A binder for this site on peptide-methionine (S)-S-oxide reductase, from a Chthoniobacterales bacterium, faces a mixed chemical problem. The surface is mostly helical, with proline, phenylalanine and aliphatic side chains among acidic and basic ones. Covering the nonpolar groups releases water, but burying a charge without a partner costs energy.

Target sequence: MKIPFLLMTALLGQATGLAAQEASAPRKVATKRVAFAQSCFWTGEMKLGQIEGVMRTEAGFFKGREVTLVEYAPEQVSLEDLARRASQAGVADRIHLDAETQPPPAGVSNGAPLDKSYRPAPSDDQKKQIEGTPFSRLRLTPEQATKVNAFAREDPVKALQWLTPAQREQIKVGR

Starting nanobody: QVQLVESGGGLVQPGRSLRLSCAASGYTVDDYVIAWYRQAPGKQRELVASILTPDFIHYADSVKGRFTISRDNGKNTVYLQMNSLKPEDTAVYYCNVLAGKYWGQGTQVTVSS

A model of the two together, with the target as the first chain:
């Protein structure tokens, strides 16, 4: 019996067991990385996080530019669609691909391949849209933080939909 | 069972005002996040206004300064005051509670000369 060790909480139940259902949770989605350069990575995190299939964003620096590093699920959004939507949102002055195995998407200037010189921005520059909202009091997973940051200021009801029931209760009572 | 009934829509001239109401039953509005959405023909439904907490009220940029969301807990009713109406405000307006779980049937607002 082979149980994927990664991202499966140690839960394996019998046939009617809840463990098997929880083990199939979508947290184990295959992802790829890409970075987009833009004028402001606070806007980059917000706009890119709004795209379905973007699982995580990180504000950072690469080749003298502010960039947003994006983890995306290719099964949910293609690189071509991701780049097109990033360009339409004004957050893709340049794209930095993680690998050289595919052609760069049309409509976005191609930059140097993403490499080890990438540096995350300080924590004060991560998830900036959450600051000053009721969401700032919550402990969020990386995926929740990406989506809550993406919607907190533009569609807070959608941000709320990414929370667990317990987290939503914390919002209601202000604690 | 939760029901939401919107009312107050109609045909009005640009620059005029309307007040939409959303009467709730089987649900207490003061316990939950409340919102107004709208959907114009051929467009996706968009958030217009929401109350997440008494201190965190959100408006879409297109309606800021013109629209006001409120609630009257004594009447178990949510309101949307819409001032300075424009043709682009033409849509079906929906109230919504529990972060999208319950929706009303909508009320049509048409702003036309």
């Amino acid at each position: 019996m082979k149980i994927p060790f990664l991202l499966m909480t140690a839960l394996l139940g019998q046939a009617t067991g809840l463990a098997a259902q929880e083990a199939s949770a979508p947290r184990k989605v295959a992802t790829k990385r890409v970075a987009f350069a833009q004028s402001c990575f606070w806007t980059g995190e917000m706009k890119l996080g709004q795209i379905e299939g973007v699982m995580r964003t990180e504000a950072g620096f690469f080749k003298g530019r502010e960039v947003t590093l994006v983890e995306y699920a290719p099964e949910q959004v293609s690189l071509e669609d991701l780049a097109r939507r990033a360009s339409q949102a004004g957050v893709a002055d340049r794209i930095h691909l993680d690998a050289e195995t595919q052609p760069p998407p049309a409509g976005v200037s191609n930059g140097a391949p993403l490499d080890k010189s990438y540096r995350p921005a300080p924590s004060d520059d991560q998830k900036k849209q959450i600051e000053g909202t009721p969401f700032s009091r919550l402990r969020l997973t990386p995926e929740q933080a990406t989506k809550v940051n993406a919607f907190a200021r533009e569609d807070p009801v959608k941000a709320l939909q990414w929370l667990t029931p317990a987290q939503r209760e914390q919002i209601k009572v202000g604690r | 069972q939760v029901q939401l009934v919107e009312s107050g829509g109609g045909l009005v001239q640009p620059g005029r005002s309307l007040r939409l109401s959303c009467a709730a039953s089987g649900y207490t509005v003061d316990d939950y996040v409340i919102a107004w959405y709208r959907q114009a023909p051929g467009k996706q439904r968009e958030l217009v206004a929401s109350i997440l907490t008494p201190d965190f009220i959100h408006y879409a940029d297109s309606v800021k300064g013109r629209f006001t969301i409120s609630r009257d807990n004594g009447k178990n009713t949510v309101y949307l005051q819409m001032n300075s109406l424009k043709p682009e405000d033409t849509a079906v307006y929906y109230c919504n509670v529990l972060a999208g779980k319950y929706w009303g049937q909508g009320t049509q607002v048409t702003v036309s000369s």

All structures and outcomes here are computed rather than measured, with binding inferred from modelled interfaces. Numbering is sequential along each chain, without an antibody scheme; residues named with numbers above 130 are the target's, and the rest are the binder's. Each design is built from and compared with the parent sequence, the best so far.

## Design 1

In the binder's CDR2, T53 rests on target P134, while F56 covers T133, P134 and P156. What does T53Y/F56S do?

Predicted affinity is far lower, and no reliable pose emerges. Serine probably cannot replace a ring lying against two prolines, though the bulky tyrosine may also interfere.

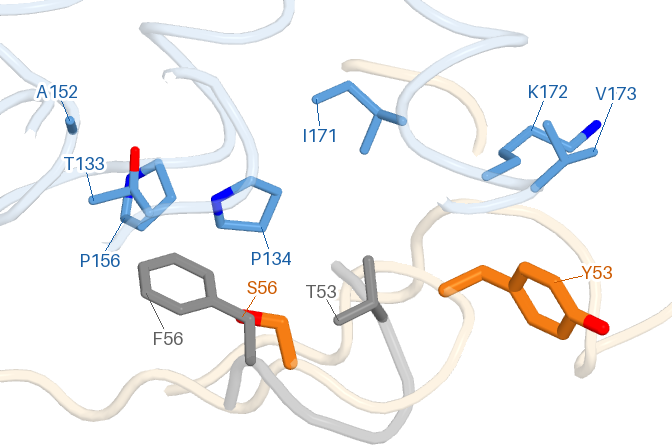
T53Y/F56S laid onto the parent pose near P134 and P156, with old side chains gray, new ones orange and target residues blue. Only one of the repeated predictions is pictured each time, with dashes for its possible hydrogen bonds; only those that persist from model to model count as bonds in the text.

## Design 2

V33 in CDR1 touches target L160, and T53 touches P134. How does V33W/T53D fare?

It scores far below the parent sequence, and its placement is uncertain. Tryptophan may crowd L160, or aspartate may lose hydration beside the proline.

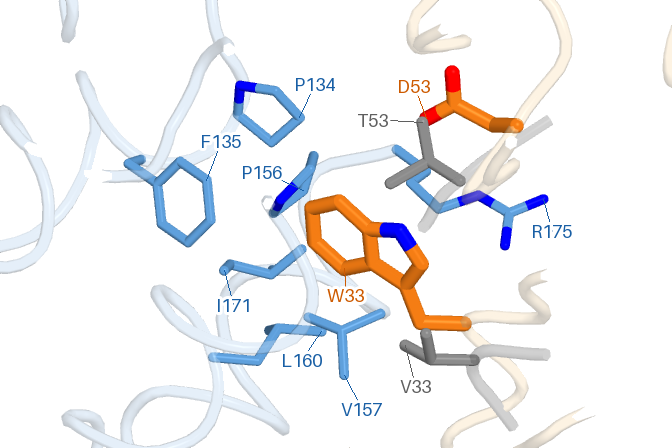
V33W/T53D near target P134, F135 and L160.

## Design 3

L52 in CDR2 lies against target F135 and P156, while N96 in CDR3 grazes V157. What follows from L52N/N96S?

The pair is predicted to be very damaging. There is no dependable pose to inspect, but a polar amide seems a poor replacement for leucine against nonpolar rings.

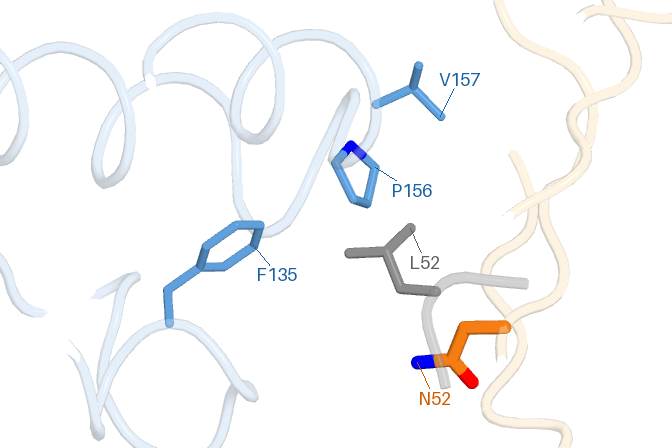
L52N overlaid on the parent pose beside target F135 and P156.

## Design 4

F56 spans both target prolines. A99 in CDR3 touches L160 and hydrogen-bonds to Q161 through its backbone. Does F56L/A99I help or hurt?

The calculation strongly disfavors it and settles on no clear pose. Lost aromatic surface or added branching at 99 could be responsible.

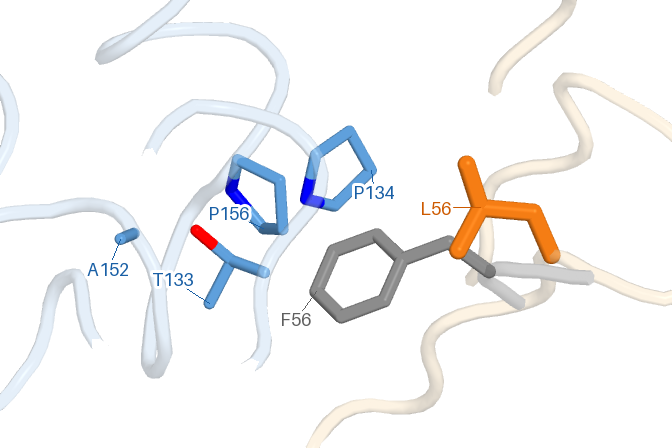
F56L overlaid on the parent pose near target T133, P134 and P156.

## Design 5

T53 and F56 share target P134. What happens with T53Y/F56L?

It is predicted to diminish binding greatly, leaving the contacts unresolved. Leucine keeps position 56 nonpolar, so either that is insufficient or Y53 is itself disruptive.

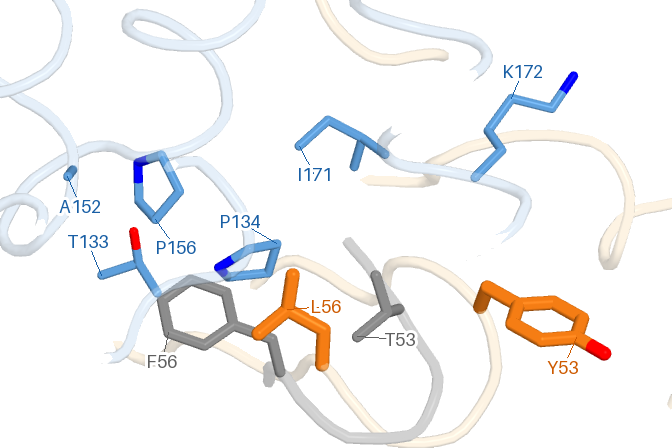
T53Y/F56L laid onto the parent pose near target P134, P156 and I171.

## Design 6

H58 in CDR2 touches target E154 and P156 and hydrogen-bonds to the backbone of R153 and E154. N96 only brushes V157. What is the effect of H58F/N96T?

It is predicted to be tolerated, with no clear gain, and is not kept. In a shifted pose, F58 lies against R153, E154 and P156, while T96 has no stable contact. Packing may compensate for the lost hydrogen bonds.

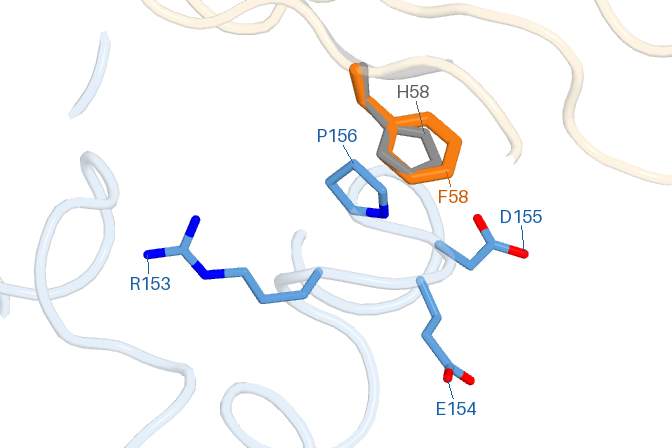
H58F beside target R153, E154 and P156.

## Design 7

The backbone of D31 in CDR1 hydrogen-bonds to target K172, and L52 meets F135 and P156. Where does D31T/L52T rank?

It scores far below the parent sequence. The pose moves, and T31 keeps the backbone bond, but T52 trades both rings for L160. That lost packing is the likelier cause.

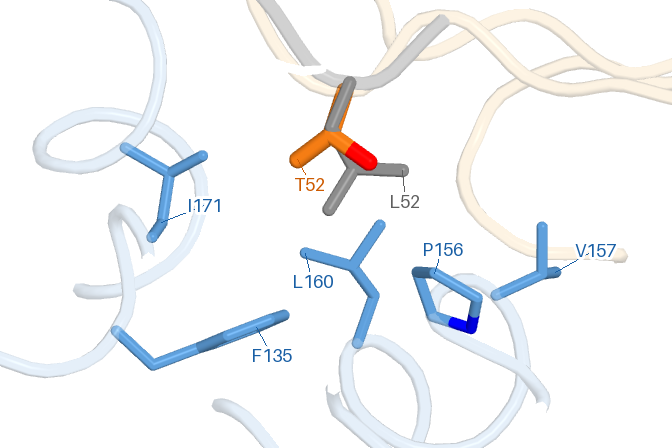
L52T among target F135, P156 and L160.

## Design 8

L52 contacts target F135 and P156, whereas L98 in CDR3 has no consistent target partner. What comes of L52I/L98D?

Predicted affinity is higher, and this becomes the parent sequence. I52 sits against P156 and L160, binder Y32 gains contact with K172, and D98 finds no steady partner. Isoleucine branches like threonine but is larger and wholly nonpolar, which may suit this patch; an indirect contribution from D98 is also possible.

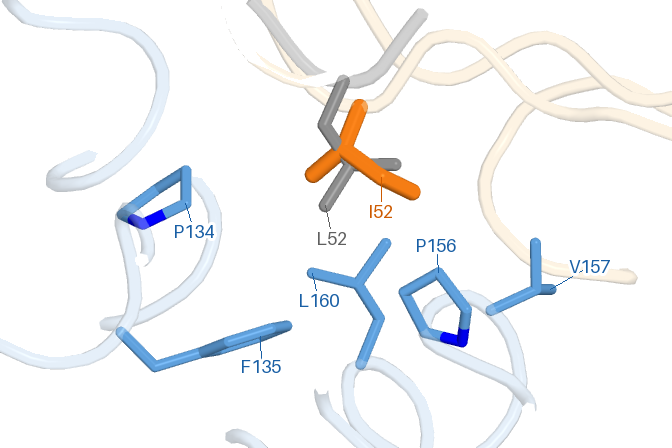
L52I near target F135, P156 and L160.

## Design 9

In CDR1, D30 now makes a salt bridge and a backbone hydrogen bond with target R175, and Y32 leans on K172. How does D30S/Y32K compare?

Predicted affinity is about unchanged, so the parent sequence stays. Neither new residue holds a target contact. I52 gains V157, while T53 loses P134 and H58 loses its bond to R153. The old contacts at 30 and 32 appear dispensable.

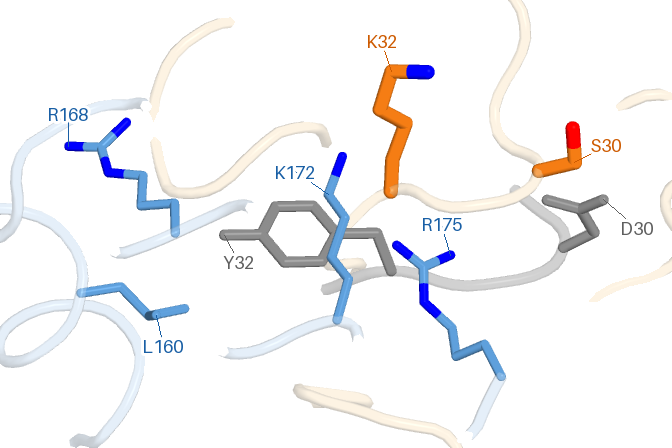
D30S/Y32K near target K172 and R175.

## Design 10

D30 pairs with target R175, and F56 covers T133, P134 and P156. What does D30F/F56L do?

It is predicted to be severely damaging and yields no trustworthy pose. Since design 9 gives up the salt bridge without evident cost, suspicion falls on F56L, although phenylalanine at 30 could bring its own penalty.

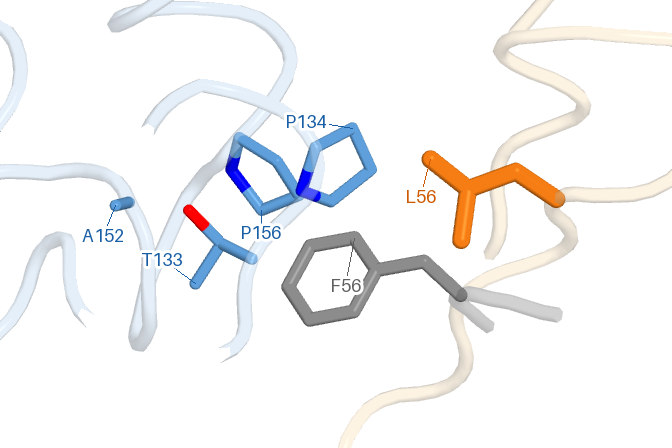
F56L beside target T133, P134 and P156.

## Design 11

S50 in CDR2 skims target P156 and V157, while D30 pairs with R175. What about D30E/S50W?

Predicted affinity is much lower, and the binding geometry is uncertain. Glutamate preserves the charge, so crowding by tryptophan is the more plausible explanation.

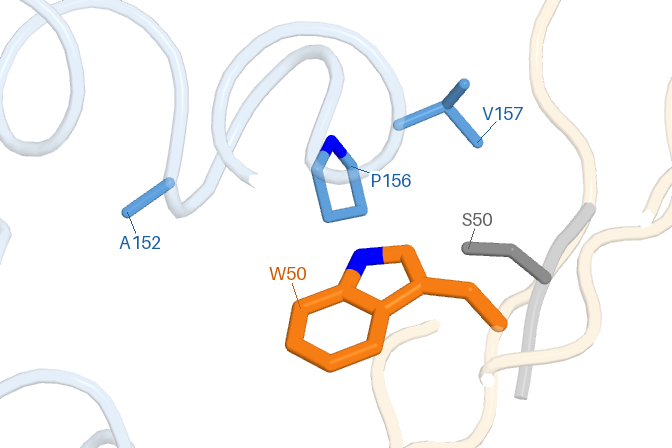
S50W near target P156 and V157.

## Design 12

I52 touches target P156 and L160, and F56 touches T133 and both prolines. How does I52K/F56R fare?

It is heavily disfavored by the calculation, which cannot place it reliably. Both substitutions would bring positive charge to a largely nonpolar patch, where shedding water is probably too costly.

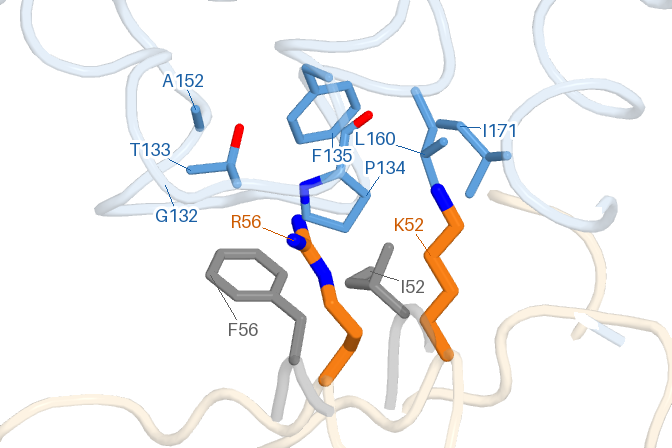
I52K/F56R overlaid on the parent pose near target P134, F135 and L160.

## Design 13

Y32 rests on target K172, while A99 meets L160 and bonds to Q161 through its backbone. What results from Y32K/A99Y?

The pair is predicted to boost binding and is carried forward. Y99 keeps alanine's contacts and reaches R168; K32 has no steady partner. Framework Y37 gains D155 and F56 exchanges T133 for F135, while T53 loses P134 and H58 its bond to R153. Y32K also occurs in the neutral design 9, which suggests, without proving, that the larger surface at 99 helps.

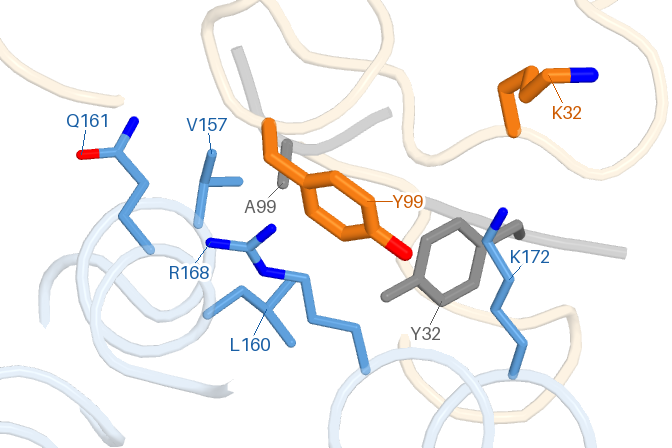
Y32K/A99Y near target L160, Q161, R168 and K172.

## Design 14

F56 now lies against target P134, F135 and P156, and N96 still grazes V157. Does F56I/N96K help or hurt?

It scores below the parent sequence. I56 retains only P134, and K96 just brushes Q161. A branched aliphatic chain apparently cannot span the ring's footprint, though lysine may share the blame.

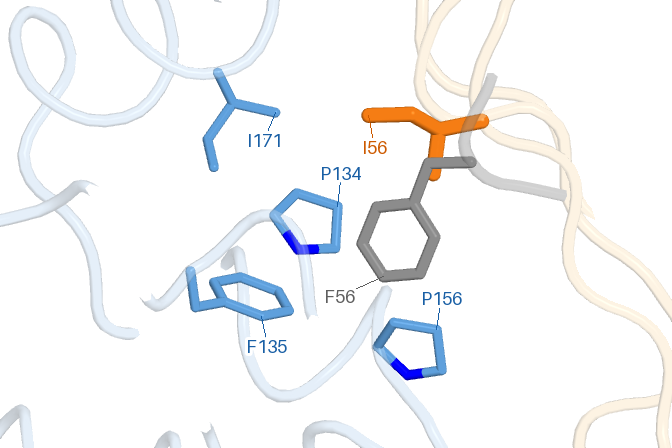
F56I beside target P134, F135 and P156.

## Design 15

F56 covers the same three target rings, and G100 in CDR3 scarcely reaches Q161. What does F56V/G100E do?

Predicted affinity is far lower. V56 touches only P134. E100 contacts and hydrogen-bonds to Q161, but sits near the negative D155. Lost packing and charge repulsion probably outweigh the new bond.

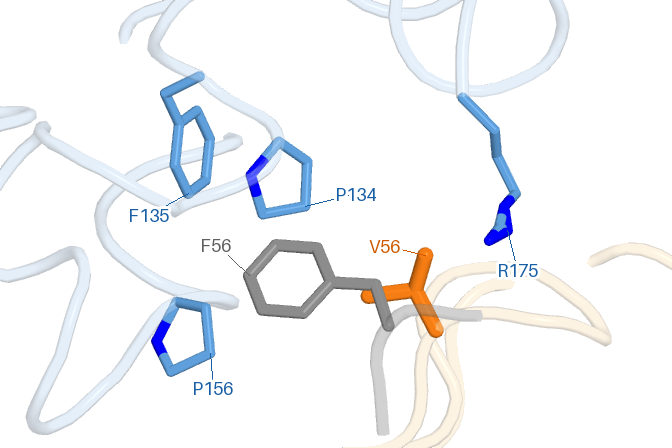
F56V near target P134, F135 and P156.

## Design 16

F56 meets target P134, F135 and P156, while Y99 touches L160 and R168 and bonds to Q161 through its backbone. How does F56Y/Y99D compare?

It is predicted to diminish binding sharply. Y56 hydrogen-bonds to the backbone of A152 but loses F135. D99 keeps L160 and forms a salt bridge with R168, but loses the Q161 bond. The new polar interactions may not repay the cost of dehydrating these groups.

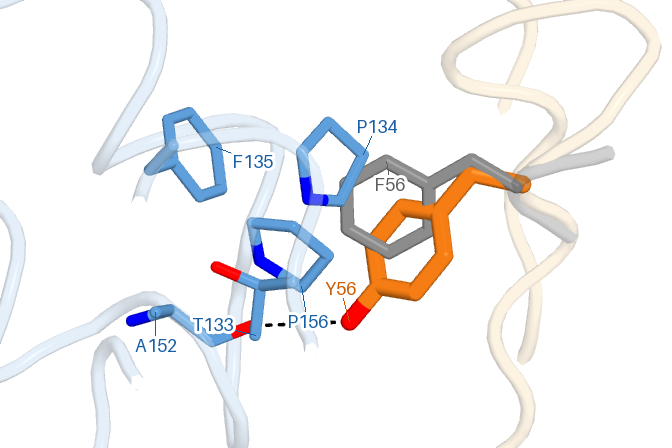
F56Y near target P134, F135, A152 and P156.

## Design 17

Y99 contacts target L160, Q161 and R168, while G100 makes only glancing contact with Q161. What follows from Y99V/G100L?

The pair is predicted to be advantageous and joins the parent sequence. V99 loses the backbone bond but nestles against L160, Q161 and R168, and L100 covers V157, K158 and Q161. Together they probably bury more of the helix, including the hydrocarbon stems of its polar residues.

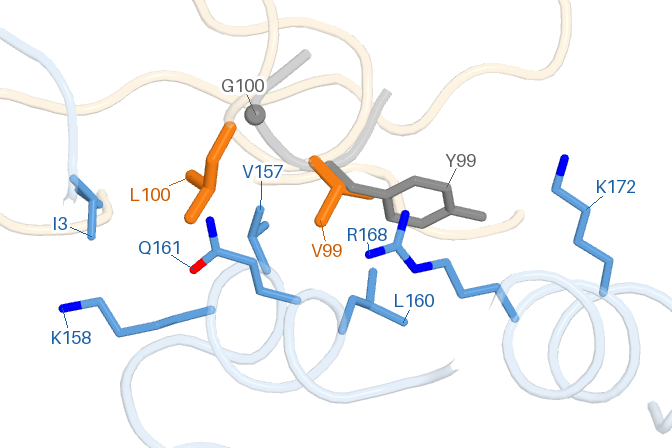
Y99V/G100L near target V157, K158, L160, Q161 and R168.

## Design 18

In CDR2, S50 lightly touches target P156 and V157, and D55 has no regular target contact. What is the effect of S50V/D55E?

It scores far below the parent sequence. V50 meets V157 and E55 meets R175, while F56 gains T133 and H58 gains E154. In the framework, however, Y37 loses its packing and hydrogen bond with D155, and L47 loses P156. Extra bulk at 50 may pry the framework away, though the contacts do not settle the cause.

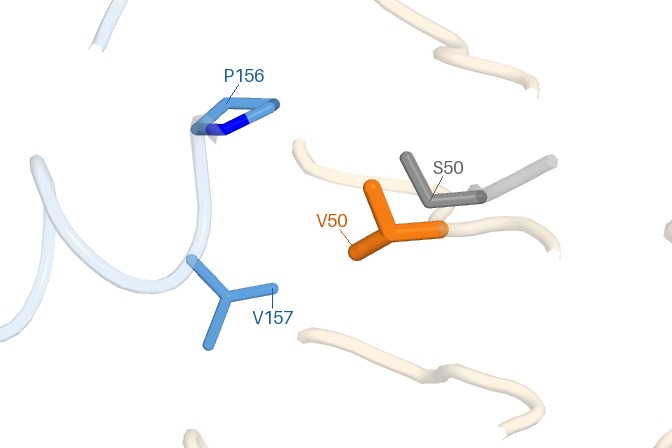
S50V beside target P156 and V157.

## What the predictions favor

Design 17 is the best overall, with predicted affinity far higher than the starting nanobody's and a confidently modelled interface. It carries Y32K/L52I/L98D/A99V/G100L.

Final sequence: QVQLVESGGGLVQPGRSLRLSCAASGYTVDDKVIAWYRQAPGKQRELVASIITPDFIHYADSVKGRFTISRDNGKNTVYLQMNSLKPEDTAVYYCNVDVLKYWGQGTQVTVSS

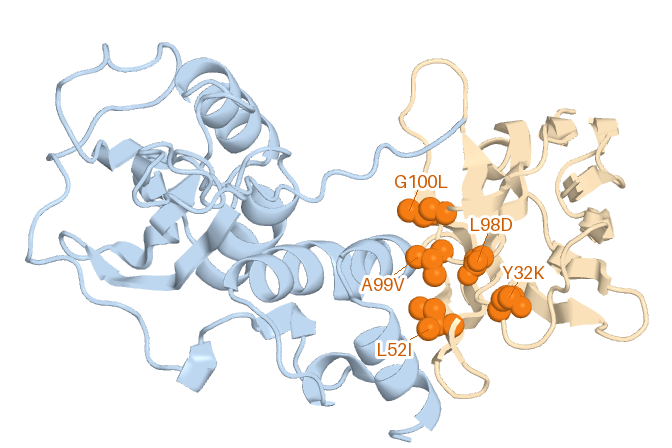
The final complex, with the target pale blue, the binder pale orange and side chains changed from the start as orange spheres.

Because substitutions come in pairs, preferences at single positions are inferences. In CDR2, the predictions favor phenylalanine at 56 across target P134, F135 and P156, and a nonpolar chain such as isoleucine at 52 against P156 and L160. In CDR3, they favor valine at 99 with leucine at 100 along the target's helical surface. V33, Y37, L47, T53 and the backbone of D31 support these patches, while position 58 accepts histidine or phenylalanine.

The predictions argue against replacing F56, making 52 polar, enlarging S50, or placing acids at 99 or 100. Here they favor well-fitted nonpolar contact over hydrogen bonds or salt bridges gained at its expense.